# Side-chain requirements of a nanobody against a bacterial glyoxalase

The site on this bacterial glyoxalase posed a mixed chemical problem. Its helices and adjoining loops placed aromatic and aliphatic side chains among lysines and an arginine, so a binder had to cover nonpolar surface while accommodating positive charge.

Target sequence: MDIWEGIITFLGTKNLDKTDYFYNKILGLPLYKDQGKCKIYEVPDGGKLGFCTHISIVKQGKSPIITLLVEDVDRIYTKLTKVGFHPNPPKKKEQFNIYHFFMEDPNGYTLEIQKFID

Starting nanobody (VHH, 120 residues): EVQLVESGGGLVQPGGSLTLSCAASGSSMDRPRTAWYRQAPGKKRELVAEIKYTDELNYMDSVKGRFTISRDNAKNSVYLQMNSLRAEDTAVYYCAALIAITFDDEETHWGQGTLVTVSS

All structures and binding outcomes described here were computed, and none was measured. In each round, a script applied substitutions to the parent sequence, meaning the best design up to that point. Residues are numbered sequentially along each chain, without an antibody numbering scheme.

## 1. E56->S

E56->S was predicted to have essentially no effect on binding. In CDR2, the glutamate had hydrogen-bonded to and rested against target H86, whereas serine only grazed target G84. The histidine contact therefore appeared dispensable. The parent sequence was kept.

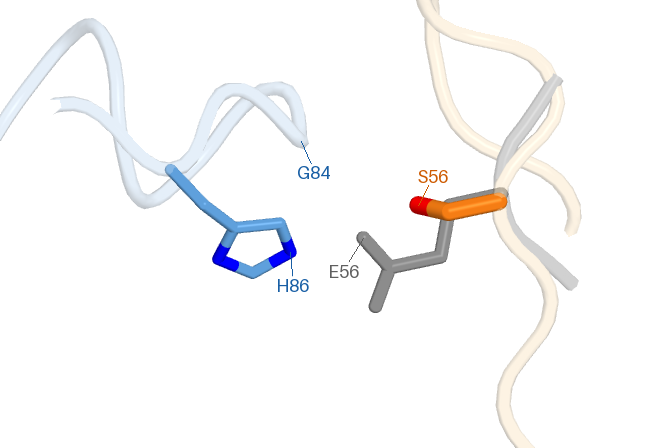
E56->S beside target G84 and H86, with the old side chain gray, the new one orange and target residues blue. Only one of the repeated predictions is pictured each time, with dashes for its possible hydrogen bonds; the text counts only contacts that most of the models share.

## 2. Y53->W/T54->E/D104->S

With Y53->W/T54->E/D104->S, predicted affinity fell far below that of the parent sequence. Binder Y53 had nestled among target K18, Y21, F22, I26, F85 and P106, while its CDR2 neighbor T54 hydrogen-bonded to the backbone of target G84. In CDR3, D104 had formed a salt bridge with target R75. The variant could not be placed reliably, and no single substitution could be blamed.

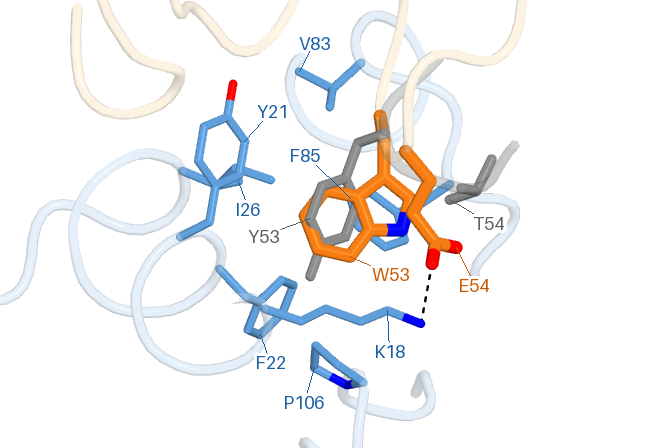
Y53->W/T54->E with target K18, Y21, F22, I26, V83, F85 and P106.

## 3. A100->G

For A100->G, the prediction was worse binding. The CDR3 alanine had lain against target K25 and made a backbone hydrogen bond to target Y21. Glycine gave no dependable binding geometry, possibly because losing the methyl group reduced packing and loosened the loop.

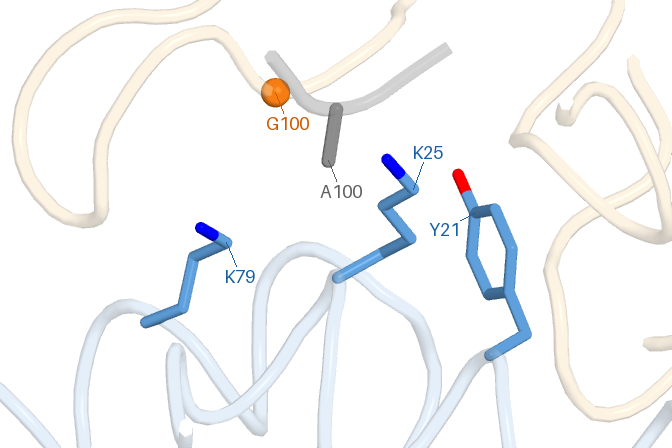
A100->G near target Y21, K25 and K79.

## 4. R31->I

R31->I was expected to improve recognition of the target greatly. The CDR1 arginine had leaned on target K18, whereas isoleucine packed against target D17 and Y21. Binder Y53 gained a backbone hydrogen bond to target K18, although binder E106 lost its salt bridge with target K82. Removing a positive charge beside a lysine and covering an aromatic ring plausibly explained the gain. This variant became the parent sequence.

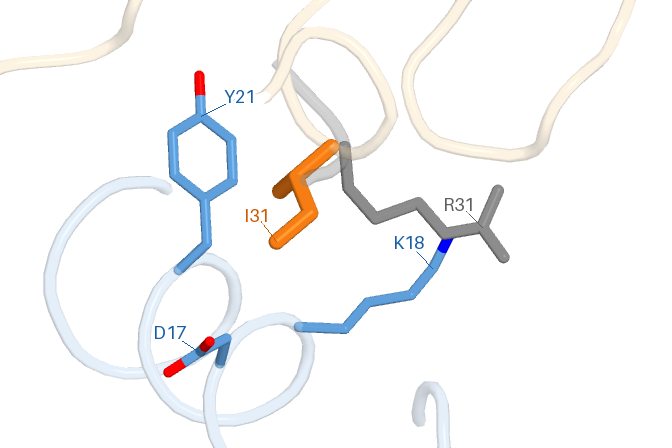
R31->I with target D17, K18 and Y21.

## 5. T54->Y

The binder bearing T54->Y was predicted to hold the target far less well than the parent sequence. Threonine had fitted against target G84 and F85, hydrogen-bonding to the glycine backbone. No trustworthy complex emerged with tyrosine, whose ring may have been too large for such a close approach to the loop.

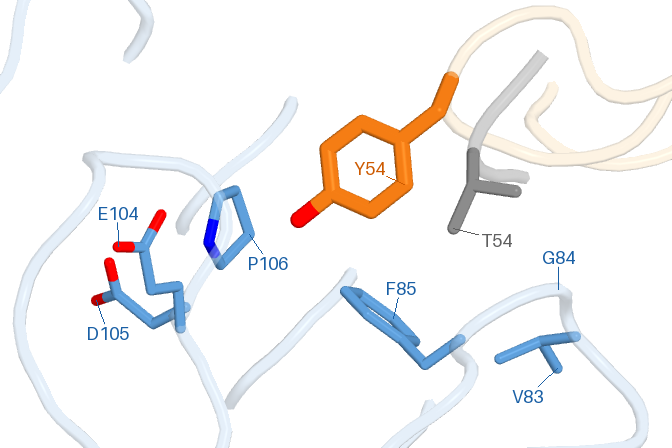
T54->Y laid onto the earlier design's pose, near target V83, G84, F85 and P106.

## 6. Y53->V/T54->Q/A100->V

Y53->V/T54->Q/A100->V sharply weakened predicted binding. The binder lost both the extensively packed ring at position 53 and the threonine beside target G84, and gained a branched residue next to target Y21 and K25. Its placement was uncertain, and the individual effects could not be separated.

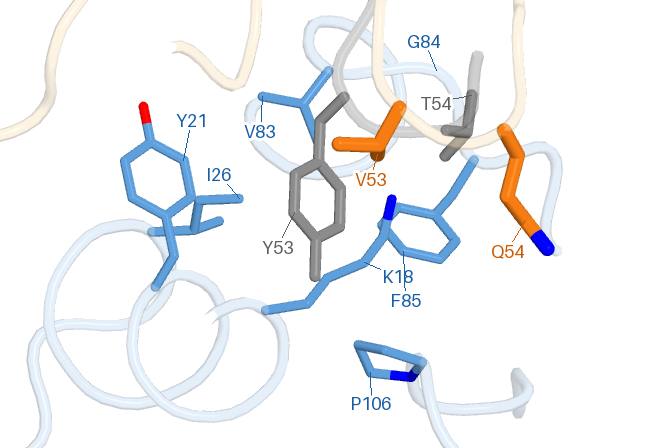
Y53->V/T54->Q laid onto the earlier design's pose, near target K18, Y21, I26, G84 and F85.

## 7. I31->F/T54->G/I99->E/T102->N

Computed affinity with I31->F/T54->G/I99->E/T102->N was greatly diminished. Binder I31 and T54 had made close contacts, while in CDR3, I99 only brushed target Y21 and T102 skimmed target K25 and K79. Disturbing the close contacts was a plausible cause, but there was no reliable structure to confirm it.

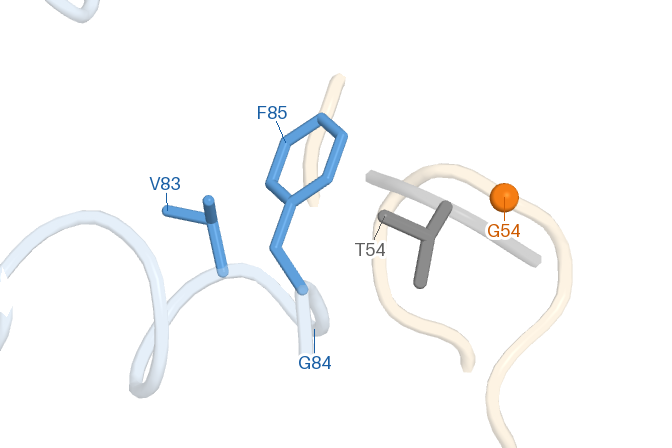
T54->G laid onto the earlier design's pose, beside target V83, G84 and F85.

## 8. R33->W

The prediction for R33->W was much worse binding. The CDR1 arginine had sat near the like charge of target K82, and tryptophan instead packed against target K82 and V83. Contacts appeared elsewhere, including a salt bridge from binder D55 to target K18. However, binder I31 lost its packing with target D17 and Y21, as did binder E56 with target H86. This rearrangement may have cost more than relieving the repulsion gained.

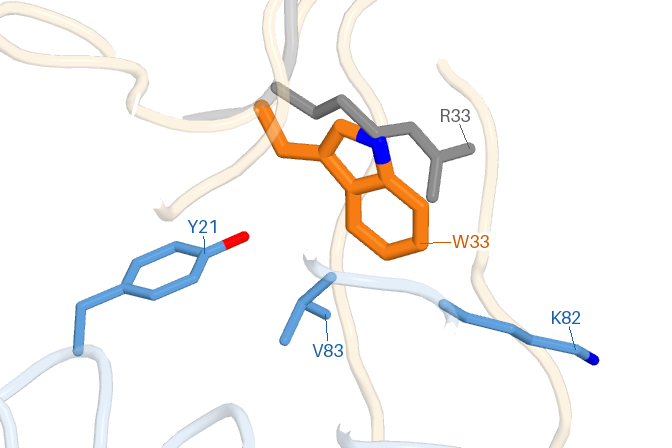
R33->W with target Y21, K82 and V83.

## 9. A100->V

Recognition was expected to deteriorate with A100->V. Like alanine, valine made a backbone hydrogen bond to target Y21 and lay against target Y21 and K25. The contacts did not explain the decline, and alanine was retained.

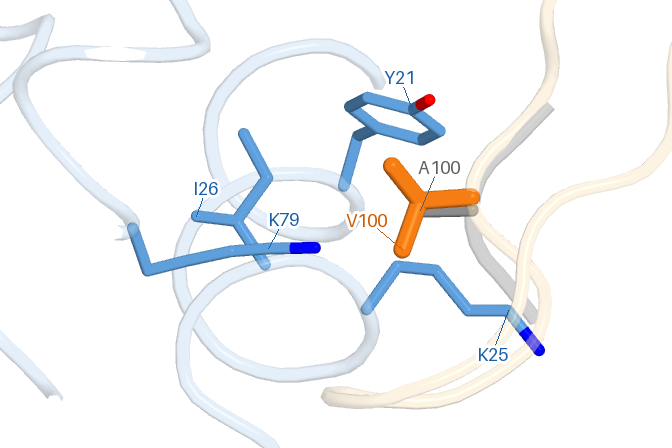
A100->V among target Y21, K25, I26 and K79.

## 10. T102->F

The binder carrying T102->F was modelled as binding far more weakly than the parent sequence. Threonine had made only glancing contact with target K25 and K79, yet the phenylalanine variant had no well-defined position on the target. A bulky nonpolar ring may have suited this lysine-lined edge poorly.

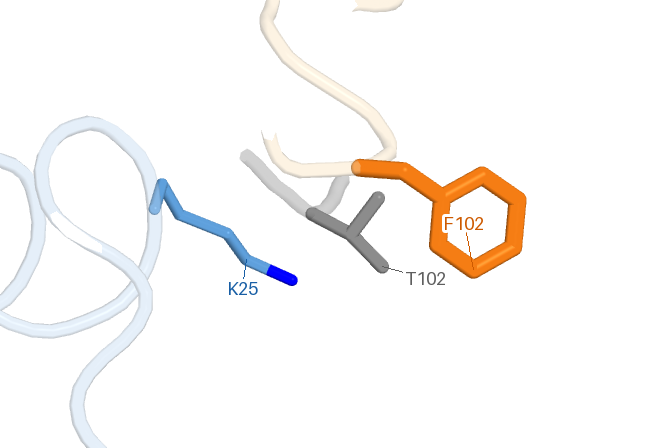
T102->F beside target K25.

## 11. M29->I/Y53->F/E56->S

M29->I/Y53->F/E56->S improved predicted binding. Binder F53 gave up the hydroxyl's hydrogen bond to the target K18 backbone, but kept its own backbone hydrogen bonds and extended its packing to target V83. Target K18 also gained packing from binder I31 and a salt bridge from binder D55.

Serine at position 56 lost the contact with target H86, and neither residue at CDR1 position 29 touched the target consistently. The contacts pointed toward position 53, although this round did not isolate it. The variant became the parent sequence.

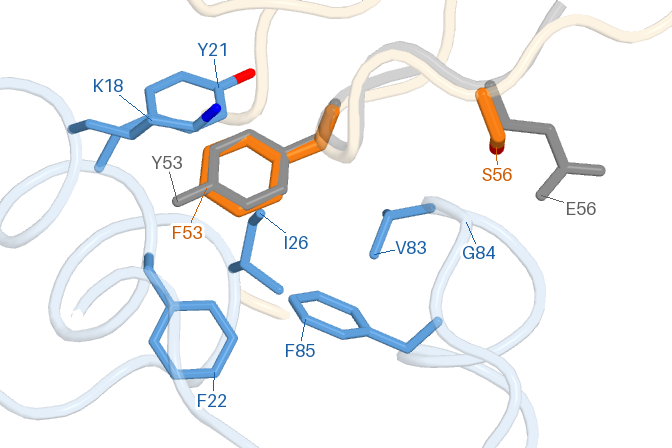
Y53->F/E56->S with target K18, Y21, F22, I26, V83, G84 and F85.

## 12. F53->Y

Predicted affinity dropped steeply with F53->Y. The hydrogen bond to the target K18 backbone returned, but packing against target V83 was lost, along with the salt bridge between binder D55 and target K18. This isolated reversal favored phenylalanine in this background, perhaps because the hydroxyl's bond did not repay the cost of shedding water and adjusting nearby contacts.

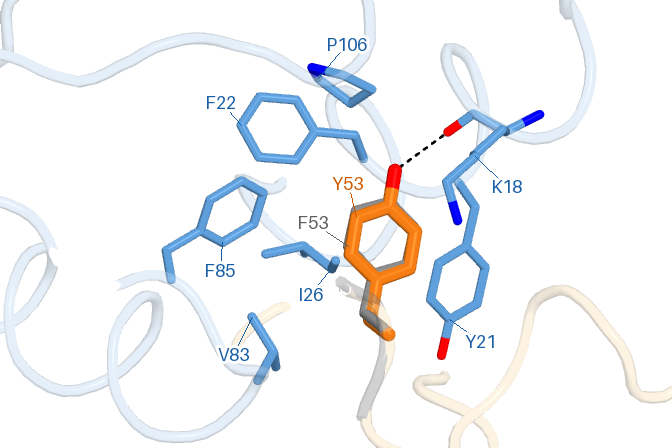
F53->Y among target K18, Y21, F22, I26, V83, F85 and P106.

## 13. I31->F/T54->G/I99->E/I101->P

For I31->F/T54->G/I99->E/I101->P, the computed outcome was far worse binding. Binder I31 had covered target D17, K18 and Y21, and binder T54 had engaged target G84 and F85. In CDR3, I99 and I101 had lightly touched target Y21 and K25, respectively. No credible binding mode remained. Glycine and proline can both alter loop shape, but the cause was unresolved.

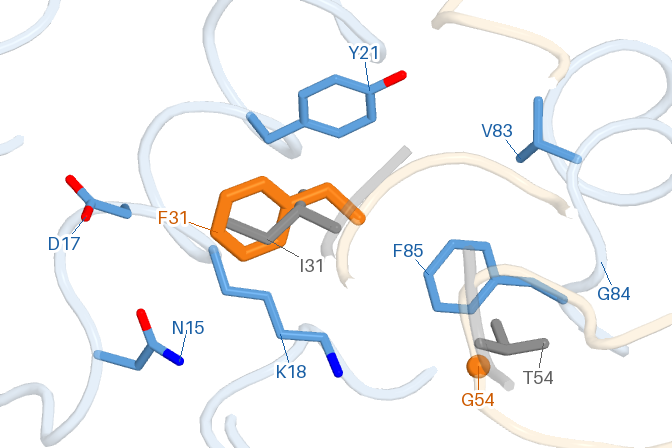
I31->F/T54->G near target D17, K18, Y21, G84 and F85.

## 14. S56->E

Recognition was expected to continue largely unaltered with S56->E. Glutamate replaced a marginal contact with target G84 by hydrogen bonding and packing with target H86. As in round 1, this interaction mattered little, possibly because water competed for the same polar groups. The parent sequence kept serine.

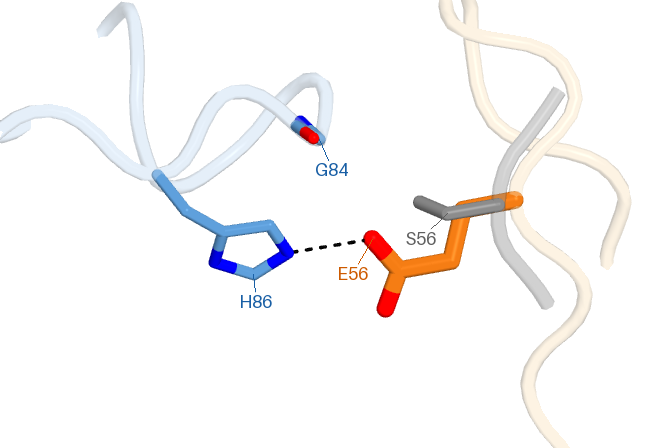
S56->E beside target G84 and H86.

## 15. F53->Y/S56->E/L98->E/T102->N

The binder bearing F53->Y/S56->E/L98->E/T102->N was predicted to bind better than the parent sequence, and replaced it. Binder Y53 again hydrogen-bonded to the target K18 backbone, and binder E56 to target H86. In CDR3, E98 stayed at the fringe of target Y21, and N102 at that of target K25 and K79. Elsewhere, binder K52 gained a hydrogen bond to the target K82 backbone, binder E106 formed a salt bridge with target K79, and binder R33 no longer lay close to target K82.

Alone, F53->Y had been strongly unfavorable and S56->E neutral. The gain therefore probably depended on L98->E, T102->N or both, perhaps through loop positioning or better charge complementarity with this basic surface.

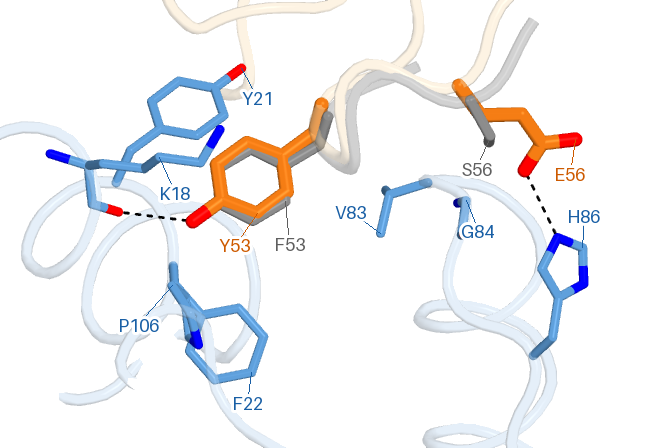
F53->Y/S56->E with target K18, Y21, F22, V83, G84, H86 and P106.

## 16. I31->F/P32->V/E56->I/E106->Y

I31->F/P32->V/E56->I/E106->Y weakened predicted binding. In CDR1, F31 and V32 kept their predecessors' packing partners, while binder I56 exchanged a hydrogen bond for packing against target G84 and H86. In CDR3, Y106 hydrogen-bonded to and lay against target K79, forfeiting the salt bridges with target K79 and K82. Binder Y53 gained contact with target V83 but lost the hydrogen bond from its own backbone to target K18. The lost charge pairing may have contributed, but it was not tested alone.

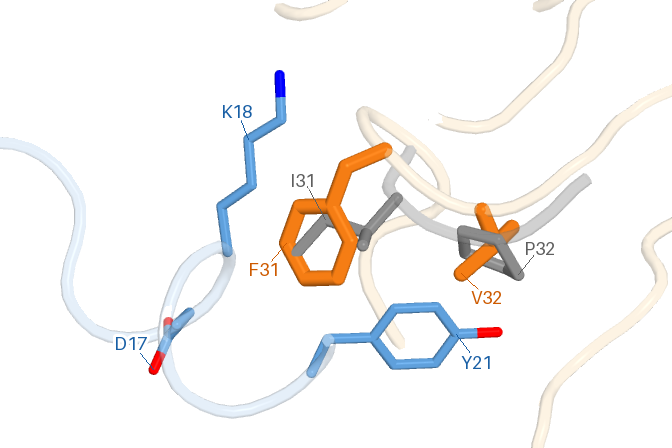
I31->F/P32->V with target D17, K18 and Y21.

## 17. I31->L/Y53->V/I99->V/F103->H

Modelled affinity with I31->L/Y53->V/I99->V/F103->H was far below that of the parent sequence. In CDR3, F103 had rested among target L27, R75, I76 and K79, with backbone hydrogen bonds to target K25 and K79. The variant yielded no convincing complex. Shrinking the side chain at position 53 and making the ring at 103 more polar seemed likelier causes than the conservative changes at 31 and 99, though none was isolated.

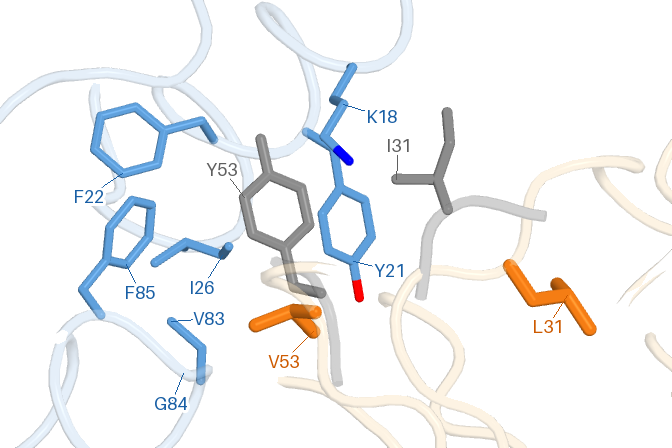
I31->L/Y53->V near target K18, Y21, F22, I26, V83 and F85.

## 18. A100->F

The prediction for A100->F was little or no change in binding. Phenylalanine kept the alanine's contacts and also reached target I26, K79 and V83, while binder E106 lost its salt bridge with target K79. These effects may have cancelled out. Since a ring was tolerated here, size alone was unlikely to explain the earlier valine result. The parent sequence was kept.

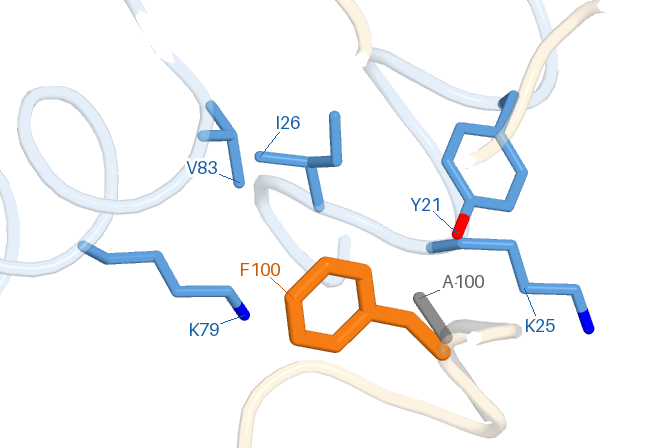
A100->F among target Y21, K25, I26, K79 and V83.

## The highest-ranked design and what the predictions favor

The round 15 variant ranked highest, far above the start, and its interface was predicted with confidence. Its net substitutions were M29->I/R31->I/L98->E/T102->N.

Final sequence: EVQLVESGGGLVQPGGSLTLSCAASGSSIDIPRTAWYRQAPGKKRELVAEIKYTDELNYMDSVKGRFTISRDNAKNSVYLQMNSLRAEDTAVYYCAAEIAINFDDEETHWGQGTLVTVSS

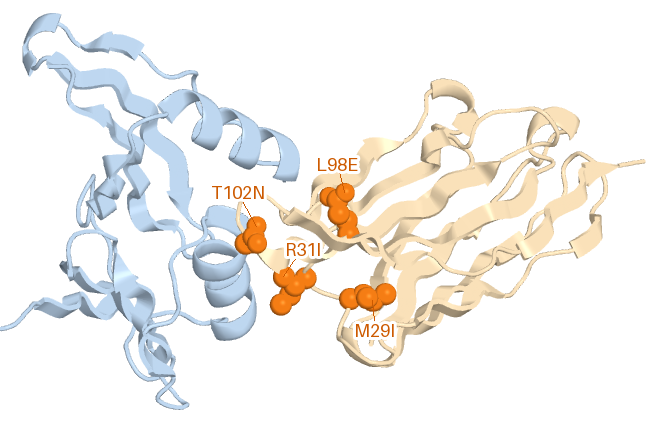
The whole final complex, with the target pale blue, the binder pale orange and side chains that differ from the start as orange spheres.

The predictions favored an interface built around aromatic rings at binder positions 53 and 103. The first sat in the pocket around target Y21, F22, I26 and F85, and the second against target L27, R75, I76 and K79. Phenylalanine outranked tyrosine at 53 in a direct comparison, although the best design carried tyrosine. The case for binder F103 rested mainly on its contacts.

Around these rings, the favored binder had isoleucine in place of arginine at 31 and a compact, hydrogen-bonding threonine at 54. Alanine or phenylalanine suited position 100, and glutamate or serine served equally at 56. Acidic binder residues met the basic rim, pairing D55 with target K18, D104 with target R75, and E106 with target K79 and K82. The binder's polar E98 and N102 were supported only as part of a combination.

The predictions argued against tryptophan at binder position 33, tyrosine at 54, glycine or valine at 100, and phenylalanine at 102. Added contacts did not reliably raise a design's rank, so the favored approach was to preserve the existing nonpolar packing and complement the positive charge around it.